Mutating a minibinder against an acyltransferase domain protein

The target is a 2-oxoacid dehydrogenase acyltransferase catalytic domain-containing protein from Bacillota.

Target sequence: MTDSKRVKESYKISGTRKFIGKKMTESLRDYPQGSGSIYFPVDAVLDLKDELKAQNPKVSVTSIFVKLAAEALKEHPLINSALIGDEFFIYDSINIAVGIGLPDGIMMVVVKEAQDKDIFQISDELQDMIAKLKTKKLGMEDMMGSTYTISNMGMLEIDQVTPFLNPPETGIMAIGTTKKQLVVNDDDTTSIKRMACFSVTINHAAIDGFHSGLYLKTFKKHLLDPKSFMGLK

Starting binder sequence: GLNREEEIRSKQYYVNLQQASRNYKVYAKYLGDEESLNKLEQLLSIFAQHEVLFKEGKDFAEQERLFNQAEELIS

Predicted complex (target, then binder):
Amino acid sequence: MTDSKRVKESYKISGTRKFIGKKMTESLRDYPQGSGSIYFPVDAVLDLKDELKAQNPKVSVTSIFVKLAAEALKEHPLINSALIGDEFFIYDSINIAVGIGLPDGIMMVVVKEAQDKDIFQISDELQDMIAKLKTKKLGMEDMMGSTYTISNMGMLEIDQVTPFLNPPETGIMAIGTTKKQLVVNDDDTTSIKRMACFSVTINHAAIDGFHSGLYLKTFKKHLLDPKSFMGLK
Amino acid sequence: GLNREEEIRSKQYYVNLQQASRNYKVYAKYLGDEESLNKLEQLLSIFAQHEVLFKEGKDFAEQERLFNQAEELIS
């Protein structure tokens, strides 16, 4: 008997893992997800990061993205929401979950009330939670209550990620790696810009897919003038 | 009214607990914390049972029992 594929290992998935896998598959079927992406310059954000780091070394590109996303969510309250059963909740709080990569997956730490915090407060909180993670002091309360999620995948050198929602949230943004690219300007000249891909996934059962594009359009304005949209100056 | 406000609070708390438990499982694996992983496996089982009833809008008494059971595991 000829076998074109030799099996190395086989096992049956355990009860809990089998059930989790089934529920994740059902979630994808029950919540149609729509995604949109932009490739966009981040030079203004990177320059602002260098400027702000001189004042507070805890400032990071991720903390700037958190603040800019929170400001954009003020204009798009439908995305700052949750679908729980058949009920849709729009929140006043803008609590941003930030994805942190670990060997076995991505965990989230939550920056609460980001709409009410300046960039230095956000930077301090995010770095404090990362320090707690490393020293085994991170608590469950640091992982609760998010209304929207940001996952910066730039350290993996991935250009684009289409993210899956962090239930029960209705929106998530993934950020790809920053790369220098030659871009063609509106006047057909060329420039070298540091570009990243921003991908937003929304829950189509709750939100029209057009809204991911409107959110990204707002977010592009923030990327071009981050200082103003963070309330600096 | 009162029942509506309590219903909203319960939905939010349960969902926050479920979300946090998923996050903490990744962290507990990173730490090698077998006791927390065991509790989280029990919580995931409770959440799975509750989710079926919740999505169907059925058996609110059993939903409340499962919620209280999850609370006991966390406390």

Every structure here is computed, and every verdict on binding is a prediction drawn from a modelled interface, not a measurement.

1. Problem: Imagine a binder that differs from the starting design, the first reference, only by E51->D in helix 2. How does its predicted affinity compare? Solution: Predicted affinity is roughly unchanged, so the reference stays. Binder E51 rests against target K23. The shorter aspartate forms a salt bridge with that lysine but also lies near the target's negative E26, so attraction and repulsion may cancel.

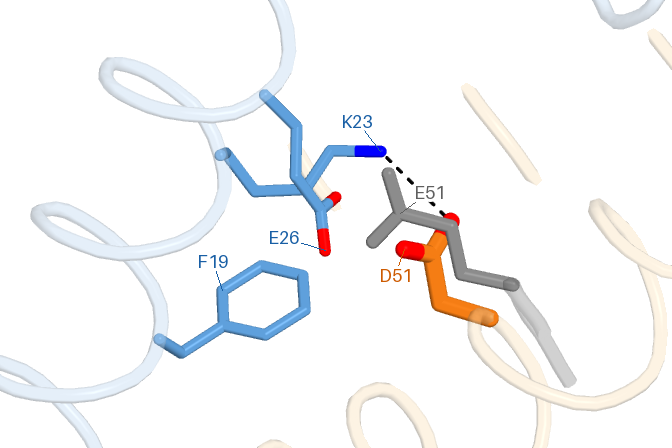
E51->D beside target F19, K23 and E26, with the old side chain gray, the new one orange and target residues blue. Only one of the repeated predictions is pictured each time, with dashes for its possible hydrogen bonds; only those that persist from model to model count as bonds in the text.

2. Problem: State how N16->I and L31->D, both in helix 1, alter the modelled interaction. Solution: The modelled interaction is diminished, and neither mutation is kept. I16 sits more closely against target M144, and D31 adds a salt bridge to target K136. However, binder Q12 and Q19 lose hydrogen bonds to target Y91 and the P167 backbone, respectively. These losses may outweigh the gains, but neither mutation can be singled out.

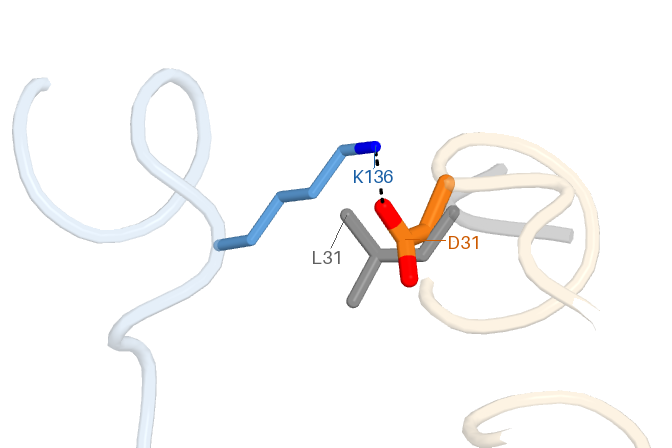
L31->D beside target K136.

3. Problem: Is L40->F, in helix 2, predicted to be a help, a hindrance or neither? Solution: It is a large predicted help, and this variant becomes the reference. Neither side chain touches the target steadily. Elsewhere, binder K11, Y14 and N16 gain contacts with target F89, K23 and M144, respectively, while hydrogen bonds to target Y91 and P167 disappear. The larger ring may adjust how the helices sit, but the contacts offer no direct explanation.

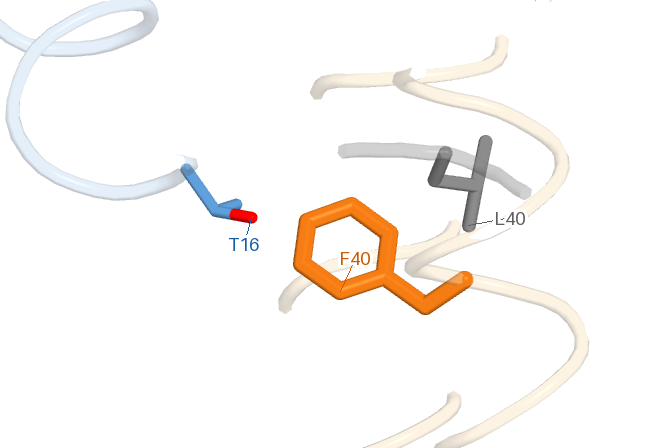
L40->F, shown with target T16.

4. Problem: What happens to predicted binding when the binder carries N16->D in helix 1? Solution: Binding is expected to stay level, and N16 remains. Both side chains lie against target M144, but aspartate loses the hydrogen bond to the backbone of target G145. That bond seems to contribute little.

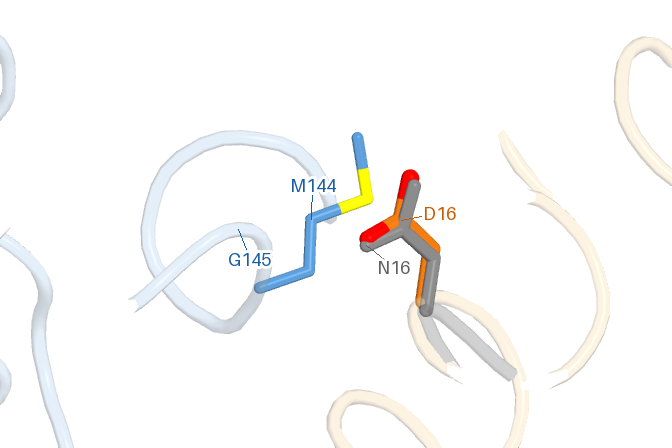
N16->D beside target M144 and G145.

5. Problem: Is the variant with Q19->V and Y30->V, both in helix 1, a weaker or stronger predicted partner? Solution: It is predicted to be much weaker and is dropped. V19 cannot make glutamine's hydrogen bonds to target S146, E169 and the G145 backbone. Binder Y30 covers target L102, P103 and L133, whereas V30 reaches only L102. Either loss, polar or hydrophobic, could be responsible.

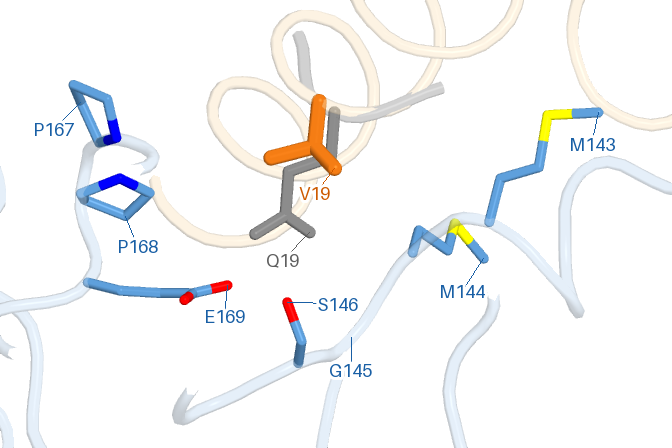
Q19->V among target M143, M144, G145, S146, P167, P168 and E169.

6. Problem: True or false: with Y30->L alone, the binder is predicted to bind less tightly than the reference. Solution: True, predicted binding is far weaker, so Y30 stays. Like valine, leucine keeps target L102 but misses P103 and L133. Hydrophobic character alone is apparently insufficient, and this patch may need the reach and flat face of a ring.

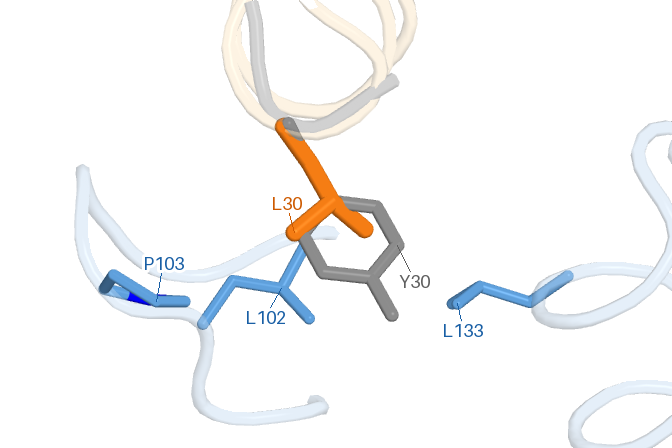
Y30->L beside target L102, P103 and L133.

7. Problem: Suppose the only change from the reference is F67->L in helix 3. How does computed affinity compare? Solution: Computed affinity is much lower, and F67 is retained. The phenylalanine nestles against target M140 and M144, while leucine makes no lasting contact. Salt bridges from binder D33 and E35 to target K136 also vanish. Flexible, sulfur-containing methionines fit well around aromatic rings, which may explain the preference.

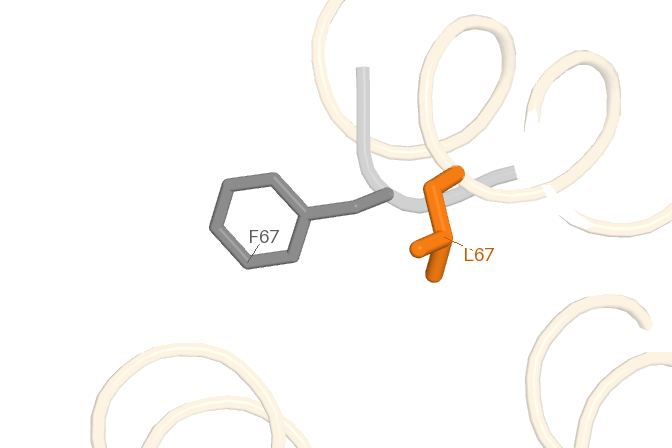
F67->L, with the old binder laid onto the new pose and no target residue close enough to draw.

8. Problem: Describe how E41->D in helix 2 and F67->S in helix 3 alter the modelled interaction. Solution: The modelled interaction weakens, and both are discarded. Binder E41 hydrogen-bonds to target T16, which the shorter aspartate only grazes. Serine loses target M140 and M144, although binder E71 now meets M140. The result fits a need for the ring at position 67, but the two mutations' effects are not separated.

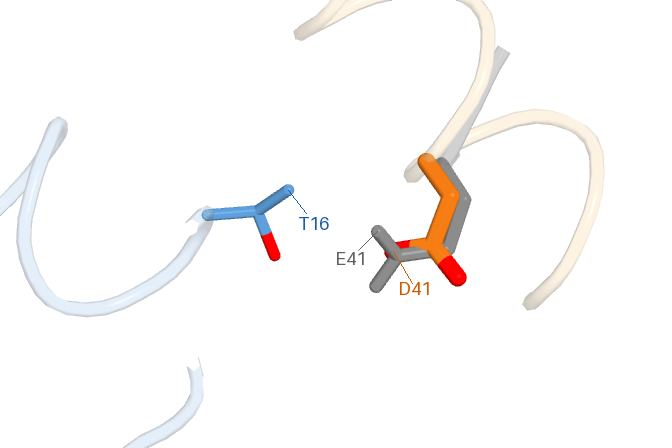
E41->D beside target T16.

9. Problem: What is your predicted verdict on V26->F in helix 1 with A70->M in helix 3: help, hindrance or neither? Solution: The pair is a large predicted hindrance and is not kept. In the reference, V26 fits against target L102, G105, I106 and M107, and A70 against target M140. The variant cannot be placed reliably on the target, so its contacts are unknown. Crowding by either larger side chain is plausible.

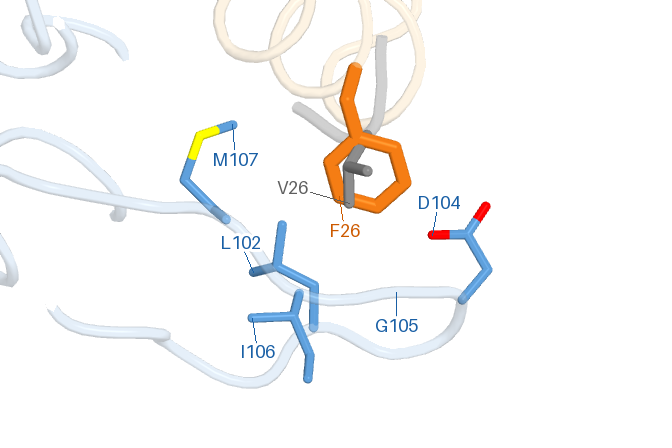
V26->F, shown with target L102, D104, G105, I106 and M107.

10. Problem: What becomes of predicted binding with E34->D in helix 2 and E71->R in helix 3? Solution: Predicted binding stays about level, and the reference is unchanged. Binder position 34 has no stable target contact in either form. E71 only brushes target M140 and M144, whereas R71 lies against M140 and forms a salt bridge with target E141. The new pairing brings no evident net gain, perhaps because water competes for the charges.

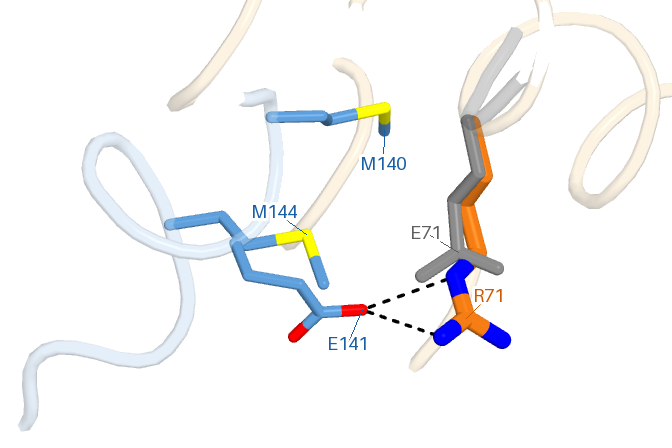
E71->R beside target M140, E141 and M144.

11. Problem: Do V26->F and K29->D, both in helix 1, make a weaker or stronger modelled partner? Solution: The partner is predicted to be weaker, so neither is adopted. D29 replaces lysine's repulsion from target R17 with a salt bridge, though it gives up target D104. F26 keeps target I106 and M107 but loses L102 and G105. Both variants containing F26 fare poorly, suggesting that compact valine fits better, although neither isolates it.

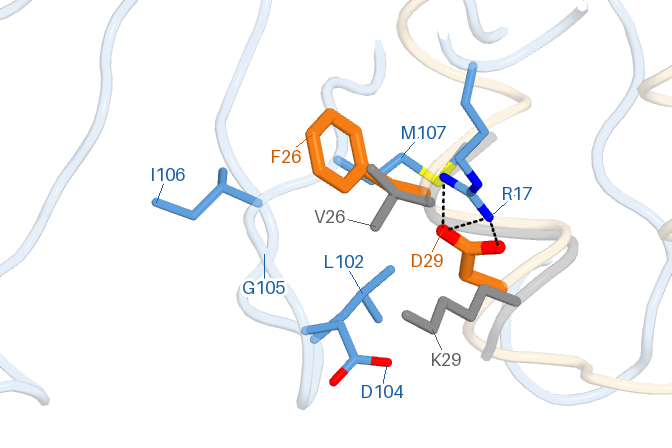
V26->F and K29->D with target R17, L102, D104, G105, I106 and M107.

12. Problem: True or false: Q12->H in helix 1 with E71->R in helix 3 loosens predicted binding. Solution: False; predicted binding is tighter, and both mutations join F40 in the new reference. Where Q12 has no steady partner, H12 touches target I84, F89 and Y91 and hydrogen-bonds to Y91. R71 again pairs with target E141, and binder Q19 gains target P167 and P168. Since R71 brings no net gain in variant 10, histidine's polar ring is the likelier contributor, though the two may cooperate.

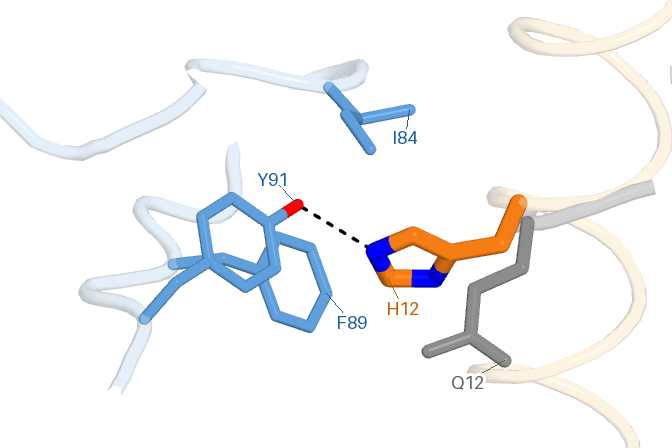
Q12->H beside target I84, F89 and Y91.

13. Problem: Picture the new reference with only E51->Y in helix 2. How does its expected affinity compare? Solution: Expected affinity is comparable, and E51 stays. Tyrosine keeps the contacts with target F19 and K23, exchanging the salt bridge to K23 for a hydrogen bond. Binder Q18 and R22 gain hydrogen bonds to the target backbone, while binder E41, L44 and F47 lose contacts, so the changes may balance.

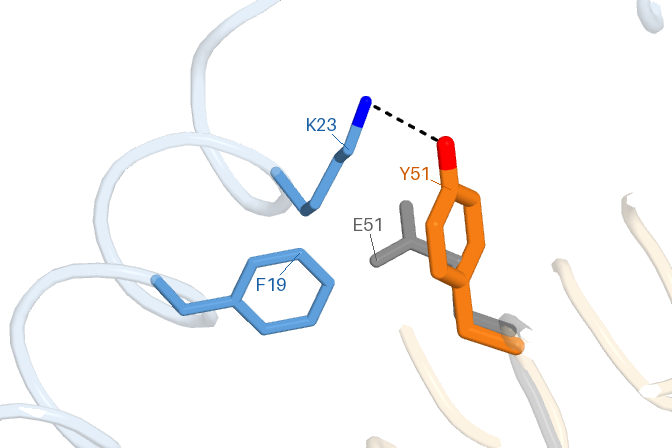
E51->Y beside target F19 and K23.

14. Problem: State how H12->Q in helix 1 and R71->K in helix 3 affect the computed interaction. Solution: The computed interaction is diminished, so the reference stands. Lysine preserves the salt bridge with target E141 and also touches target M140. Glutamine, however, loses histidine's hold on target I84, F89 and Y91. With the charge pair intact, suspicion falls mainly on position 12.

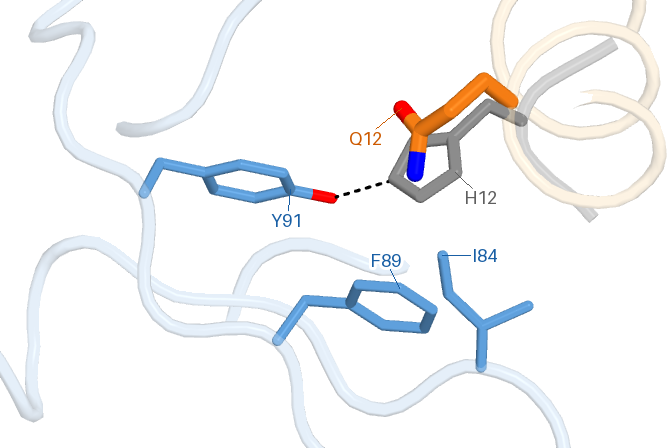
H12->Q beside target I84, F89 and Y91.

15. Problem: Would you expect E51->L in helix 2 to help binding, hinder it or do neither? Solution: Neither, according to the prediction, and it is not carried forward. Leucine still touches target K23 but loses the salt bridge and the contact with target F19. Helix 1 gains contacts with target K23 and M24 as helix 2 sheds others. A negative charge at binder position 51 appears dispensable.

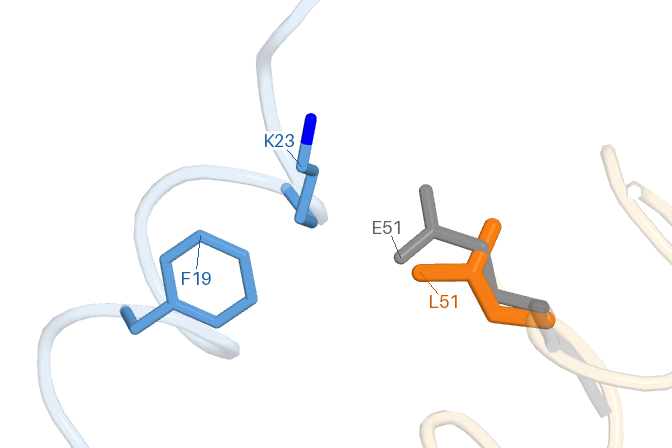
E51->L beside target F19 and K23.

16. Problem: What happens to modelled binding when helix 1 carries Q19->S? Solution: Modelled binding holds about level, and Q19 remains. Glutamine touches target M144 and P168 and hydrogen-bonds to target S146 and the G145 and P167 backbones. Serine only skims this surface, and the contacts do not explain why that costs so little. Together with variant 6, this suggests that losing binder Y30 could account for variant 5.

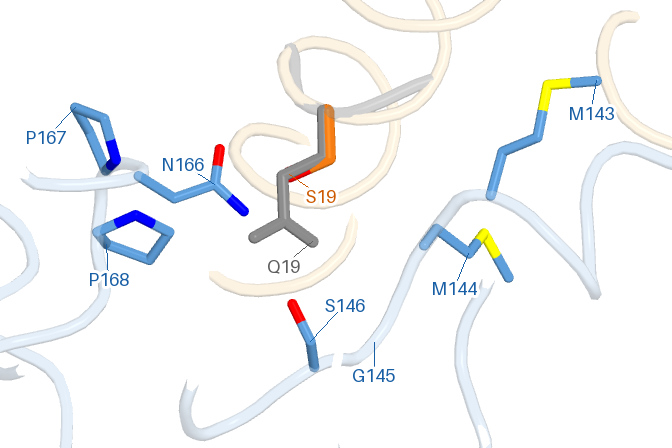
Q19->S among target M143, M144, G145, S146, N166, P167 and P168.

17. Problem: Is a variant with the loop mutations D33->P and I74->M a weaker or stronger predicted partner? Solution: It is weaker in the prediction, and both are set aside. Proline removes a salt bridge to target K136. M74 keeps target M140 and reaches M143, but loses isoleucine's contact with target G139 and the backbone-to-backbone hydrogen bond with M140. Either mutation could carry the cost.

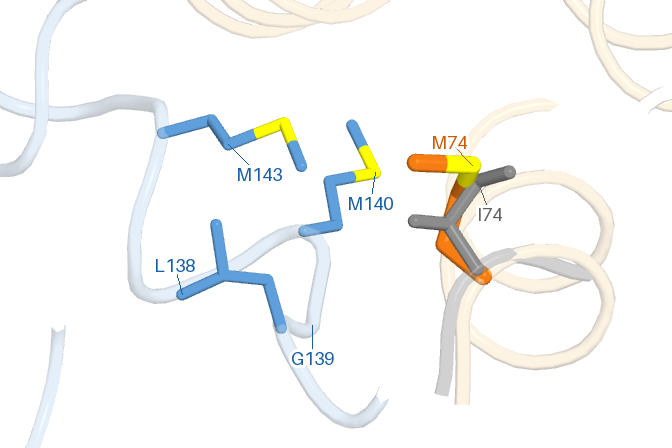
I74->M beside target L138, G139, M140 and M143.

18. Problem: True or false: Y30->F in helix 1 is expected to bind less tightly than the reference. Solution: False; predicted binding is roughly equal, and Y30 is kept. Phenylalanine covers target L102, P103 and L133 just as tyrosine does. Set beside the leucine result, this suggests that the ring matters and the hydroxyl does not.

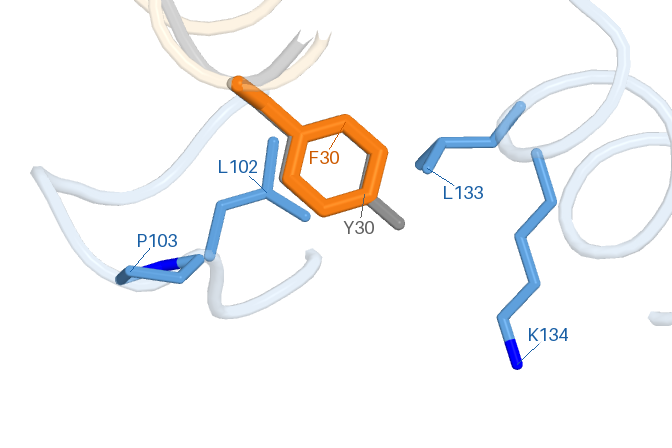
Y30->F beside target L102, P103, L133 and K134.

The best design overall is variant 12, which carries Q12->H, L40->F and E71->R. Its interface is modelled with confidence, and it is predicted to bind far better than the starting design.

Final binder sequence: GLNREEEIRSKHYYVNLQQASRNYKVYAKYLGDEESLNKFEQLLSIFAQHEVLFKEGKDFAEQERLFNQARELIS

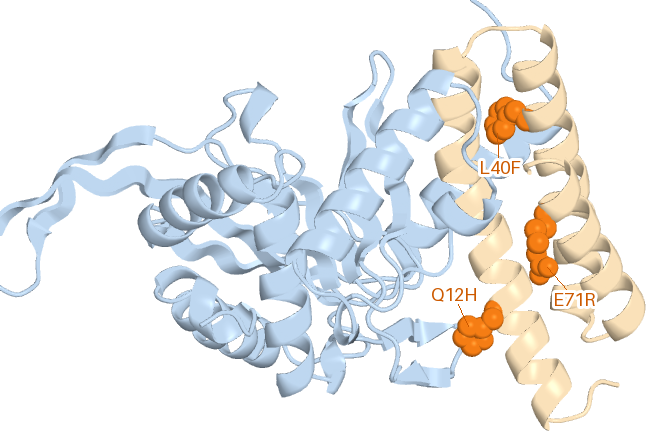
The final complex, with the target pale blue, the binder pale orange and side chains that differ from the start as orange spheres.

Against this target, the predictions favor aromatic rings on hydrophobic patches. Binder position 30 needs tyrosine or phenylalanine to span target L102, P103 and L133, and position 67 favors phenylalanine against target M140 and M144. Phenylalanine at binder position 40 gives the largest predicted gain, apparently indirectly. Histidine at 12, facing target I84, F89 and Y91, is favored together with arginine at 71, facing target E141.

The predictions argue against shrinking the rings at binder positions 30 and 67, even to leucine. Less certainly, because the evidence comes from paired mutations, they favor keeping compact V26 and A70 and the loop residues D33 and I74. Binder position 51 tolerates acidic, aromatic and aliphatic side chains, 19 accepts serine, and 16 accepts aspartate. An added salt bridge is no guarantee of better predicted binding, so the predictions favor securing the fit against the hydrophobic patches first.